User: The target is small ribosomal subunit protein bS16 from Alphaproteobacteria.

Target sequence: MALAIRLMRKGAKKRPFYRIVVAEKDAPRDGRFVDQIGFYNPMVPPDHPERYKIHSERATQWLNNGAKPTDRVHRLLEKEELITPRSIPQQTRNHIPKAERPRKGRGTGRSGSRA

Starting nanobody, numbered sequentially: QVKLQESGGGLVQPGESLTLSCAVSVRDSLVLEMGWYRQAPGKQREMVASISYDGFADYLDSVKGRFTVSRDNTKNTVKLQMNSLKPEDTAIYYCNADVIEGYFIYDYWGQGTQVTVSS

Here is the predicted structure of the unmutated complex.
């Protein structure tokens, strides 16, 4: 019924890596999924080209079909410019940044809340 | 298309050693974690040893200090050196590998190789 895009854990308990999957919201985290759209390996450095890959066309199709990414998946999708960044703190009215990957300084719109 | 070929099993006496080897046939794919599982008759399959791409190994408690897992990332080969073998190590040993093919991770298993430690 409701679809989520989330990480499905693989690998040994201290060396995880993940599939990025589309699954029903109520499905077990390590259970059935409807589609696989990429992978995420946190064991390589953040800027390593094999840290993650996302199949852009598959991801876009599921987002258009209403699948909701979890917070961690959402950040990966932002880095690939497949979804609008969630927060633009300071804004004000800054334009929505191209979802640049922060390599050295965190320049994405982190922000504190604005009261 | 990905094949895992195991070798090195056999019949040995207690205290002897064996080396299991498994080659993973890939062309341009990255092999992530590799490892060895075993299954004795009537028991569930259990992880014996695993080794990450960057060389971090994890072991079943009962084999720590006796077994050593290693890998050669150039040949995509994983080996299990089994020393001081005991009758309770008798099982079918399976090679396992997680392989990235394109955007996806696939899990592959070998056919298994028998290790028998006589009593």
């Amino acid at each position: 019924m409701a679809l989520a895009i989330r990480l499905m854990r693989k690998g040994a308990k201290k060396r995880p890596f993940y599939r990025i999957v589309v699954a029903e919201k109520d499905a077990p985290r390590d259970g059935r999924f409807v589609d696989q759209i990429g992978f995420y390996n946190p064991m390589v450095p953040p800027d390593h080209p094999e840290r993650y890959k996302i199949h852009s066309e598959r991801a876009t199709q599921w987002l258009n079909n209403g699948a909701k990414p979890t917070d961690r998946v959402h950040r990966l999708l932002e880095k690939e410019e497949l979804i609008t960044p969630r927060s633009i703190p300071q804004q004000t009215r800054n334009h929505i940044p191209k979802a640049e990957r922060p390599r050295k300084g965190r320049g994405t719109g982190r922000s504190g809340s604005r009261a | 298309q990905v094949k895992l070929q195991e070798s090195g099993g056999g019949l040995v006496q207690p205290g002897e050693s064996l080396t299991l080897s498994c080659a993973v046939s890939v062309r341009d794919s990255l092999v992530l974690e590799m490892g060895w599982y075993r299954q004795a008759p009537g028991k569930q399959r259990e992880m014996v040893a695993s080794i990450s791409y960057d060389g971090f190994a994890d072991y079943l408690d009962s084999v720590k200090g006796r077994f050593t897992v290693s890998r050669d990332n150039t040949k995509n080969t994983v080996k299990l050196q089994m020393n001081s073998l005991k009758p309770e190590d008798t099982a079918i040993y399976y090679c396992n590998a997680d392989v990235i093919e394109g955007y996806f991770i696939y899990d592959y298993w070998g056919q298994g190789t028998q290790v028998t430690v006589s009593s």

All structures and effects on binding here are computed predictions, not measurements.

What happens in the first trial, with the binder edits Leu32→Tyr, Ser50→Leu and Phe104→Tyr?

Model: Predicted binding is reduced, so the starting design remains the baseline. There, Leu32 rests on target Phe17, Ser50 grazes target Ala12, and Phe104 lies against target Gln36, Ile37, His55 and Arg58. The larger replacements may crowd these sites, but the variant has no reliable placement to show it.

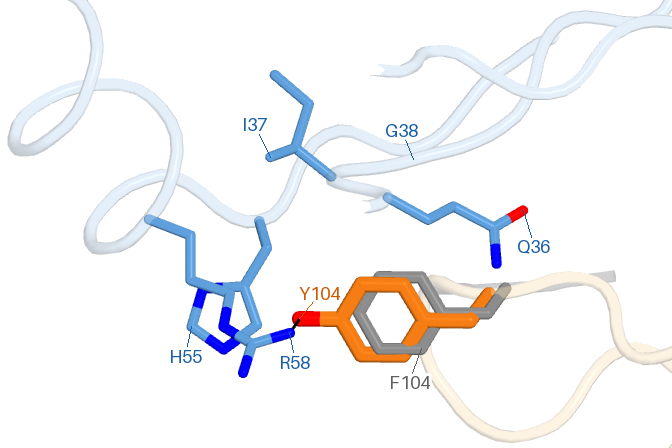
Phe104→Tyr near target Gln36, Ile37, His55 and Arg58, with the old side chain gray, the new one orange and target residues blue. In every panel, a dashed line is a polar contact in that particular model; only those that persist from model to model count as bonds in the text.

User: What about Phe56→Tyr with Asp98→His?

Model: The pair is predicted to be beneficial and becomes the baseline. In CDR2, Phe56 met target Arg15, while Tyr56 also reaches Ala12 and Lys14. In CDR3, His98 trades aspartate's salt bridge to target Lys10 for contact with Phe17, and binder Asp107 gains a bridge to target Arg19. Broader packing may contribute, though neither edit is isolated.

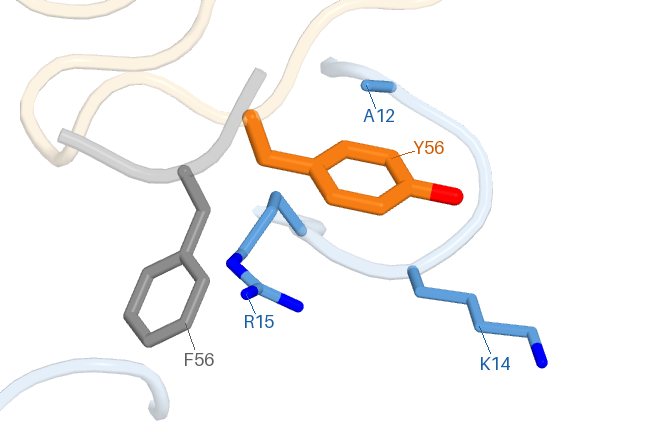
Phe56→Tyr beside target Ala12, Lys14 and Arg15.

User: And Tyr56→Gly with Asp58→Leu?

Model: These are predicted to destabilize the complex greatly, leaving its geometry uncertain. Glycine removes the ring that covered the target's Ala12–Arg15 loop, and leucine removes a negative charge at the edge of target Lys13. Either loss could matter.

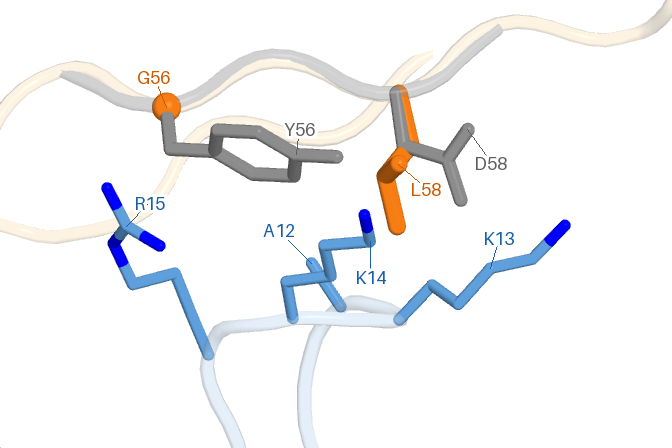
Tyr56→Gly and Asp58→Leu, overlaid on the earlier pose, with target Ala12, Lys13, Lys14 and Arg15.

User: How do Ser52→Asp and Ile105→Tyr fare?

Model: They are predicted to diminish binding, and no dependable pose emerges. Ser52 sits against target Arg15. Ile105 nestles against target Phe17 and Phe39, its backbone hydrogen-bonding to Arg19 and Gln36. Aspartate might seem suited to arginine, but either larger side chain could disturb a close fit.

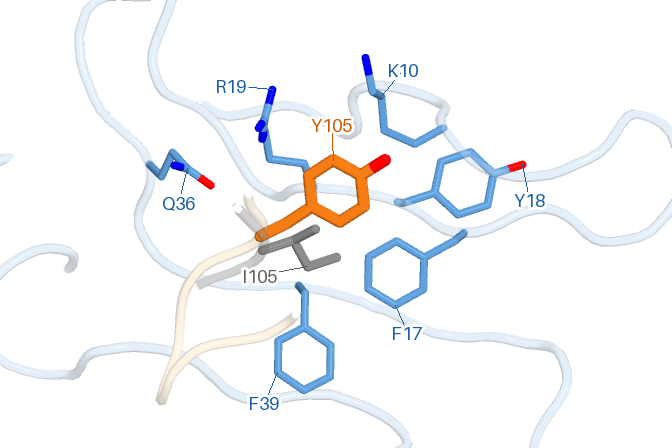
Ile105→Tyr among target Phe17, Arg19, Gln36 and Phe39.

User: What do Gly102→Ser, Tyr103→Trp and Phe104→His do in CDR3?

Model: The trio is predicted to be deleterious. In the baseline, Gly102 skims target Phe39 and Lys53, Tyr103 lies along target Lys53–His55, and Phe104 covers target Gln36–Gly38, His55 and Arg58. A bulkier ring at 103 or a more polar one at 104 may fit poorly, but the new contacts are unresolved.

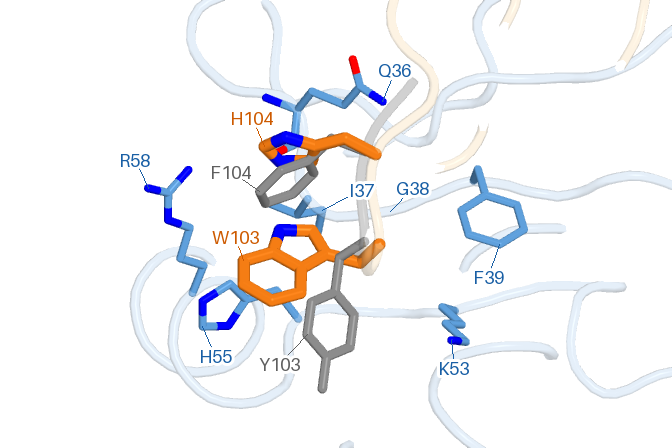
Tyr103→Trp and Phe104→His near target Gln36, Ile37, Lys53, His55 and Arg58.

User: What about Glu33→Thr with Ser50→Thr?

Model: Predicted binding is sharply reduced, with no trustworthy placement. In CDR1, Glu33 contacts target Gly11 and Phe17 and hydrogen-bonds to the Ala12 backbone, which threonine may be too short to reach. Ser50 has no consistent partner, though branching there could also interfere.

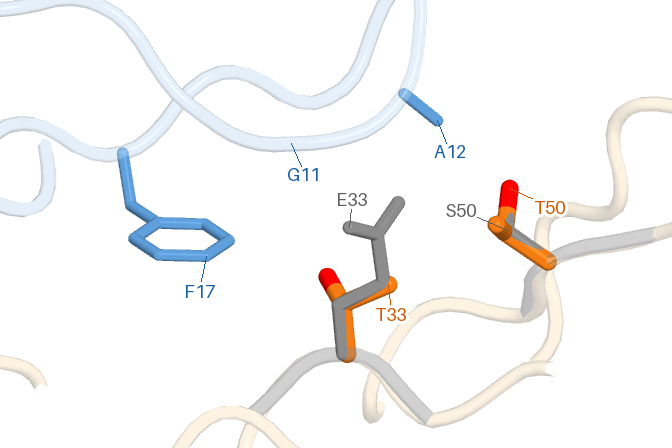
Glu33→Thr and Ser50→Thr, overlaid on the earlier pose, with target Gly11, Ala12 and Phe17.

User: And Asp54→Trp, His98→Leu and Tyr106→Ser?

Model: Together they are predicted to be strongly deleterious. Tryptophan cannot keep Asp54's salt bridge to target Arg15, leucine replaces the His98 ring against target Phe17, and serine trims Tyr106, which only brushes target Arg19. The lost charge pair is a plausible cause, although the variant's pose is uncertain.

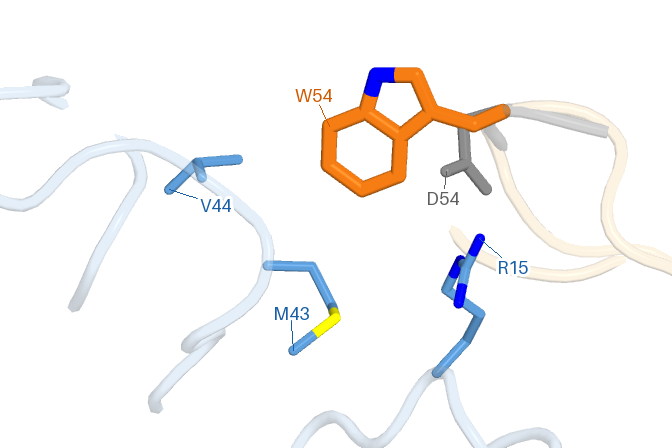
Asp54→Trp, overlaid on the earlier pose, near target Arg15, Met43 and Val44.

User: How about Glu33→Leu, Gly102→Asn and Tyr106→Pro?

Model: This set is predicted to destabilize the complex, and its contacts cannot be read reliably. Leucine cannot make Glu33's hydrogen bond to the target backbone. Gly102 and Tyr106 are peripheral, but losing glycine's flexibility or adding a rigid proline could reshape CDR3.

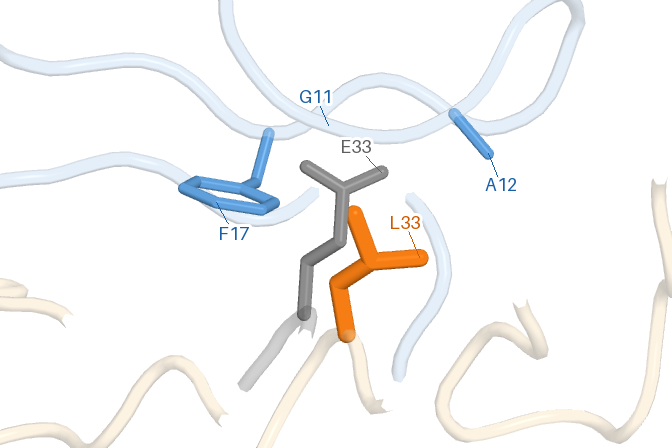
Glu33→Leu beside target Gly11, Ala12 and Phe17.

User: What comes of Ser50→Ala, Gly102→Trp and Phe104→Ile?

Model: They are predicted to boost binding, and all join the baseline. Trp102 leans on target His55, whereas glycine hardly reached the target. Ile104 keeps only Gln36, and binder Tyr103 leaves target Ile54 to take over Ile37, Gly38 and Arg58. The smaller isoleucine may make room for that move.

Position 50 still lacks a partner. Binder Tyr56 loses target Ala12 and the Asp107 salt bridge disappears, so those contacts appear dispensable.

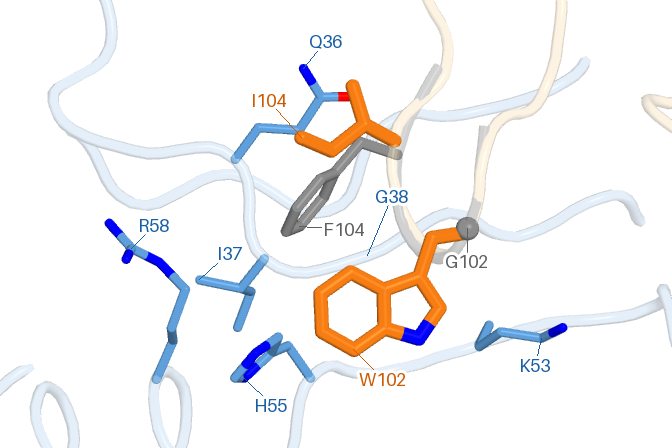
Phe104→Ile and Gly102→Trp near target Gln36, Ile37, Gly38, His55 and Arg58.

User: What about Leu32→Tyr with Tyr56→Phe?

Model: Predicted binding falls steeply. Yet Tyr32 still meets target Phe17, and Phe56 still meets target Lys14 and Arg15. Binder Glu33 loses target Phe17, while binder Asp58 gains a hydrogen bond to the target's Lys13 backbone and Asp107 a salt bridge to its Lys10. These contacts don't explain so large a drop.

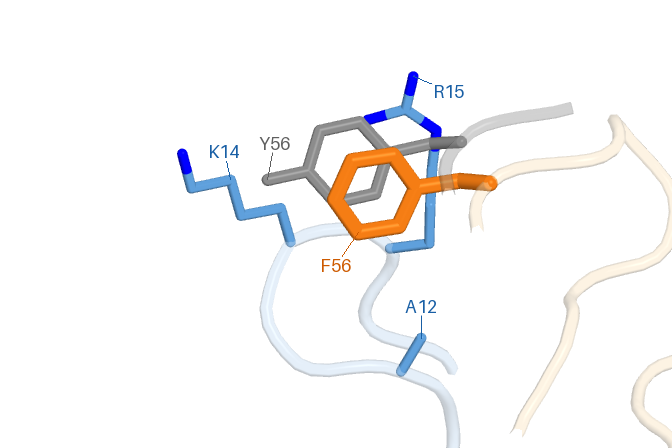
Tyr56→Phe beside target Ala12, Lys14 and Arg15.

User: And Glu33→His with Asp107→Arg?

Model: The pair is predicted to diminish binding severely, without a settled pose. Histidine may not reproduce Glu33's bond to the target's Ala12 backbone, and Arg107 puts positive charge near target Arg19. Both edits remove acids facing a basic surface, which may be unfavorable.

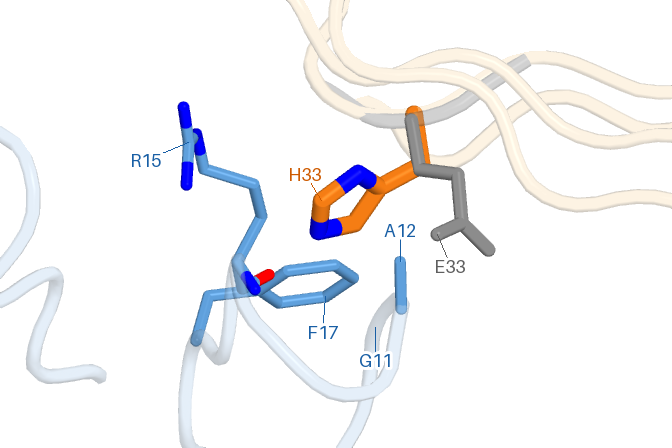
Glu33→His, overlaid on the earlier pose, with target Gly11, Ala12, Arg15 and Phe17.

User: How do Asp58→Tyr, Tyr103→Phe and Ile104→His fare?

Model: A large reduction in binding is predicted, and the arrangement is unclear. The binder loses an acid near target Lys13, the hydroxyl of the ring covering target Ile37, Gly38, His55 and Arg58, and an aliphatic contact with target Gln36. Their separate effects cannot be distinguished.

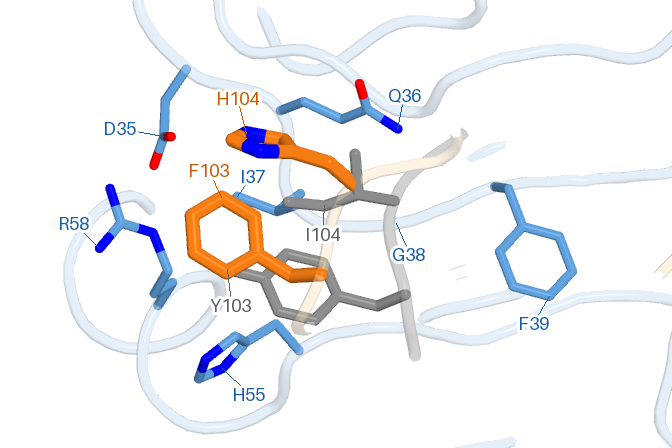
Tyr103→Phe and Ile104→His near target Gln36, Ile37, Gly38, His55 and Arg58.

User: What do Ser52→Ala and Ala57→Pro do?

Model: They are predicted to stabilize the complex and are carried forward. Ala52 touches target Arg15 as serine did, and position 57 still has no lasting contact. The pose shifts, bringing binder Asp58 against target Ala12. Proline may stiffen CDR2 in a useful shape, though alanine could contribute too.

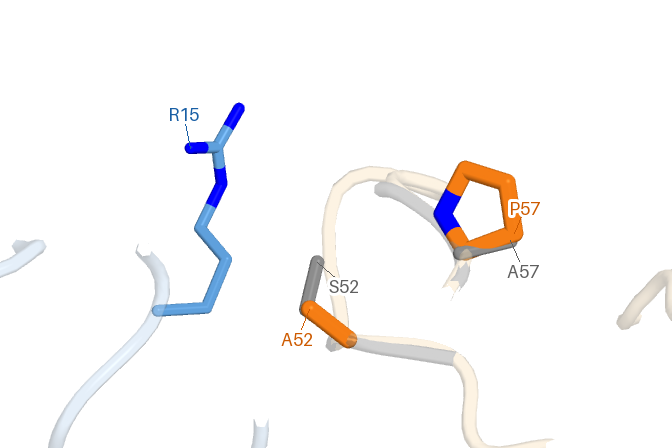
Ser52→Ala and Ala57→Pro near target Arg15, with the old binder overlaid on the new pose.

User: And Tyr56→Val with Ile100→Leu?

Model: These are predicted to be highly deleterious. Val56 retains target Arg15 but loses Lys14, Leu100 meets target Phe39 as isoleucine did, and the binder shifts. Valine may be too short to span both basic side chains, although leucine's different shape could also matter.

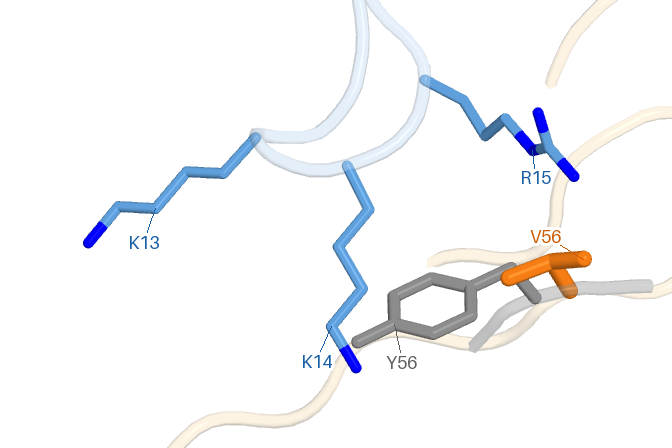
Tyr56→Val beside target Lys13, Lys14 and Arg15.

User: What about Asp28→Asn, Tyr53→Leu and Asp107→Glu?

Model: Predicted binding is improved, making this the new baseline. None of the new side chains holds a steady target contact, and only Asp107 had even grazed target Arg19 and Arg114. The pose moves, and binder Asp58 hydrogen-bonds to the target's Lys13 backbone. The benefit may be indirect, but that bond also appeared in the unfavorable Leu32→Tyr, Tyr56→Phe trial, so it is no guarantee.

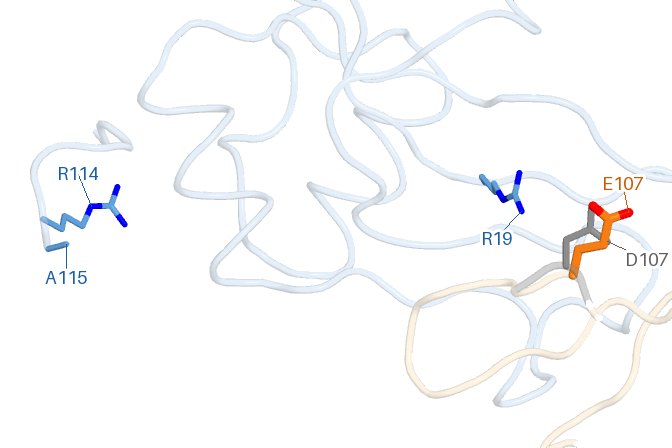
Asp107→Glu with target Arg19, Arg114 and Ala115.

User: And Ala52→Gly, Asp54→Tyr and Ile104→Leu?

Model: They are predicted to destabilize the complex markedly. Gly52 nearly loses target Arg15, and Tyr54 gives up the Arg15 salt bridge to lie against target Val44 and Pro45. Leu104 keeps target Gln36. Binder Tyr56 gains a backbone hydrogen bond to target Arg15 but loses Lys14. A looser hold on this basic loop is a likely explanation.

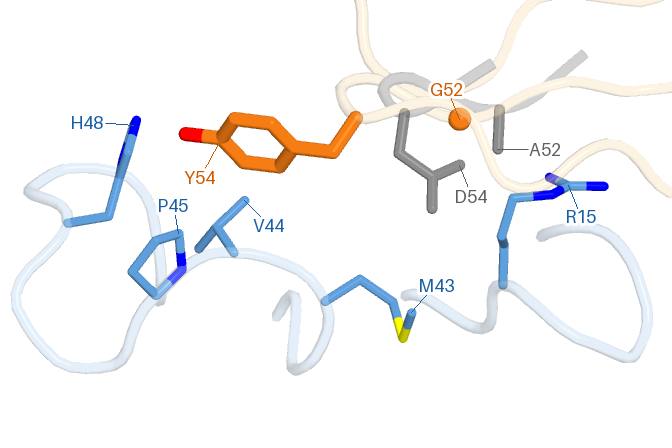
Asp54→Tyr and Ala52→Gly near target Arg15, Val44 and Pro45.

User: Which design is best overall?

Model: The baseline reached with Asp28→Asn, Tyr53→Leu and Asp107→Glu. It also carries Ser50→Ala, Ser52→Ala, Phe56→Tyr, Ala57→Pro, Asp98→His, Gly102→Trp and Phe104→Ile. Its predicted binding is far better than the starting design's, with moderate confidence in the interface.

Final sequence: QVKLQESGGGLVQPGESLTLSCAVSVRNSLVLEMGWYRQAPGKQREMVAAIALDGYPDYLDSVKGRFTVSRDNTKNTVKLQMNSLKPEDTAIYYCNAHVIEWYIIYEYWGQGTQVTVSS

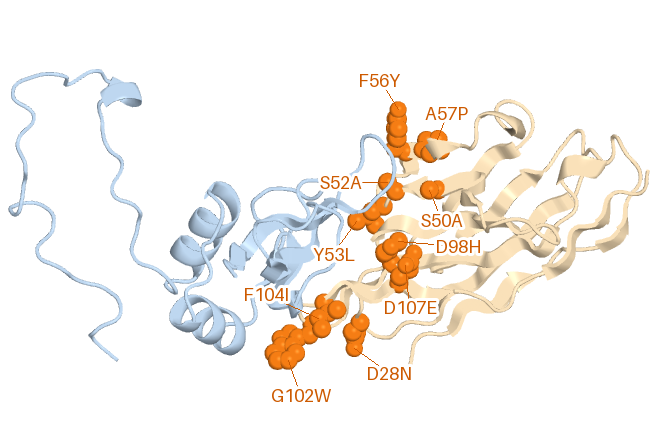
The final complex, with the target pale blue, the binder pale orange and side chains that differ from the start as orange spheres.

User: What does this target want from a binder?

Model: The predictions favor meeting its basic Gly11–Arg15 loop with acids and an aromatic ring: binder Glu33 and Asp58 for backbone hydrogen bonds, Asp54 for the Arg15 salt bridge, and Tyr56 across Lys14 and Arg15, with a small Ala52 alongside.

On the target's strands, they favor nonpolar or ring side chains: binder Leu32, His98, Ile100 and Ile105 over Phe17 and Phe39, with the backbone at 105 bonded to Arg19. Around target Gln36–Gly38, His55 and Arg58, they favor the binder's aromatic Trp102 and Tyr103 beside a compact Ile104.

They argue against replacing the acids at binder positions 33, 54 and 58, shrinking Tyr56, or putting tyrosine at 32 or histidine at 104. Every trial combines edits, so these preferences are inferred from recurring patterns.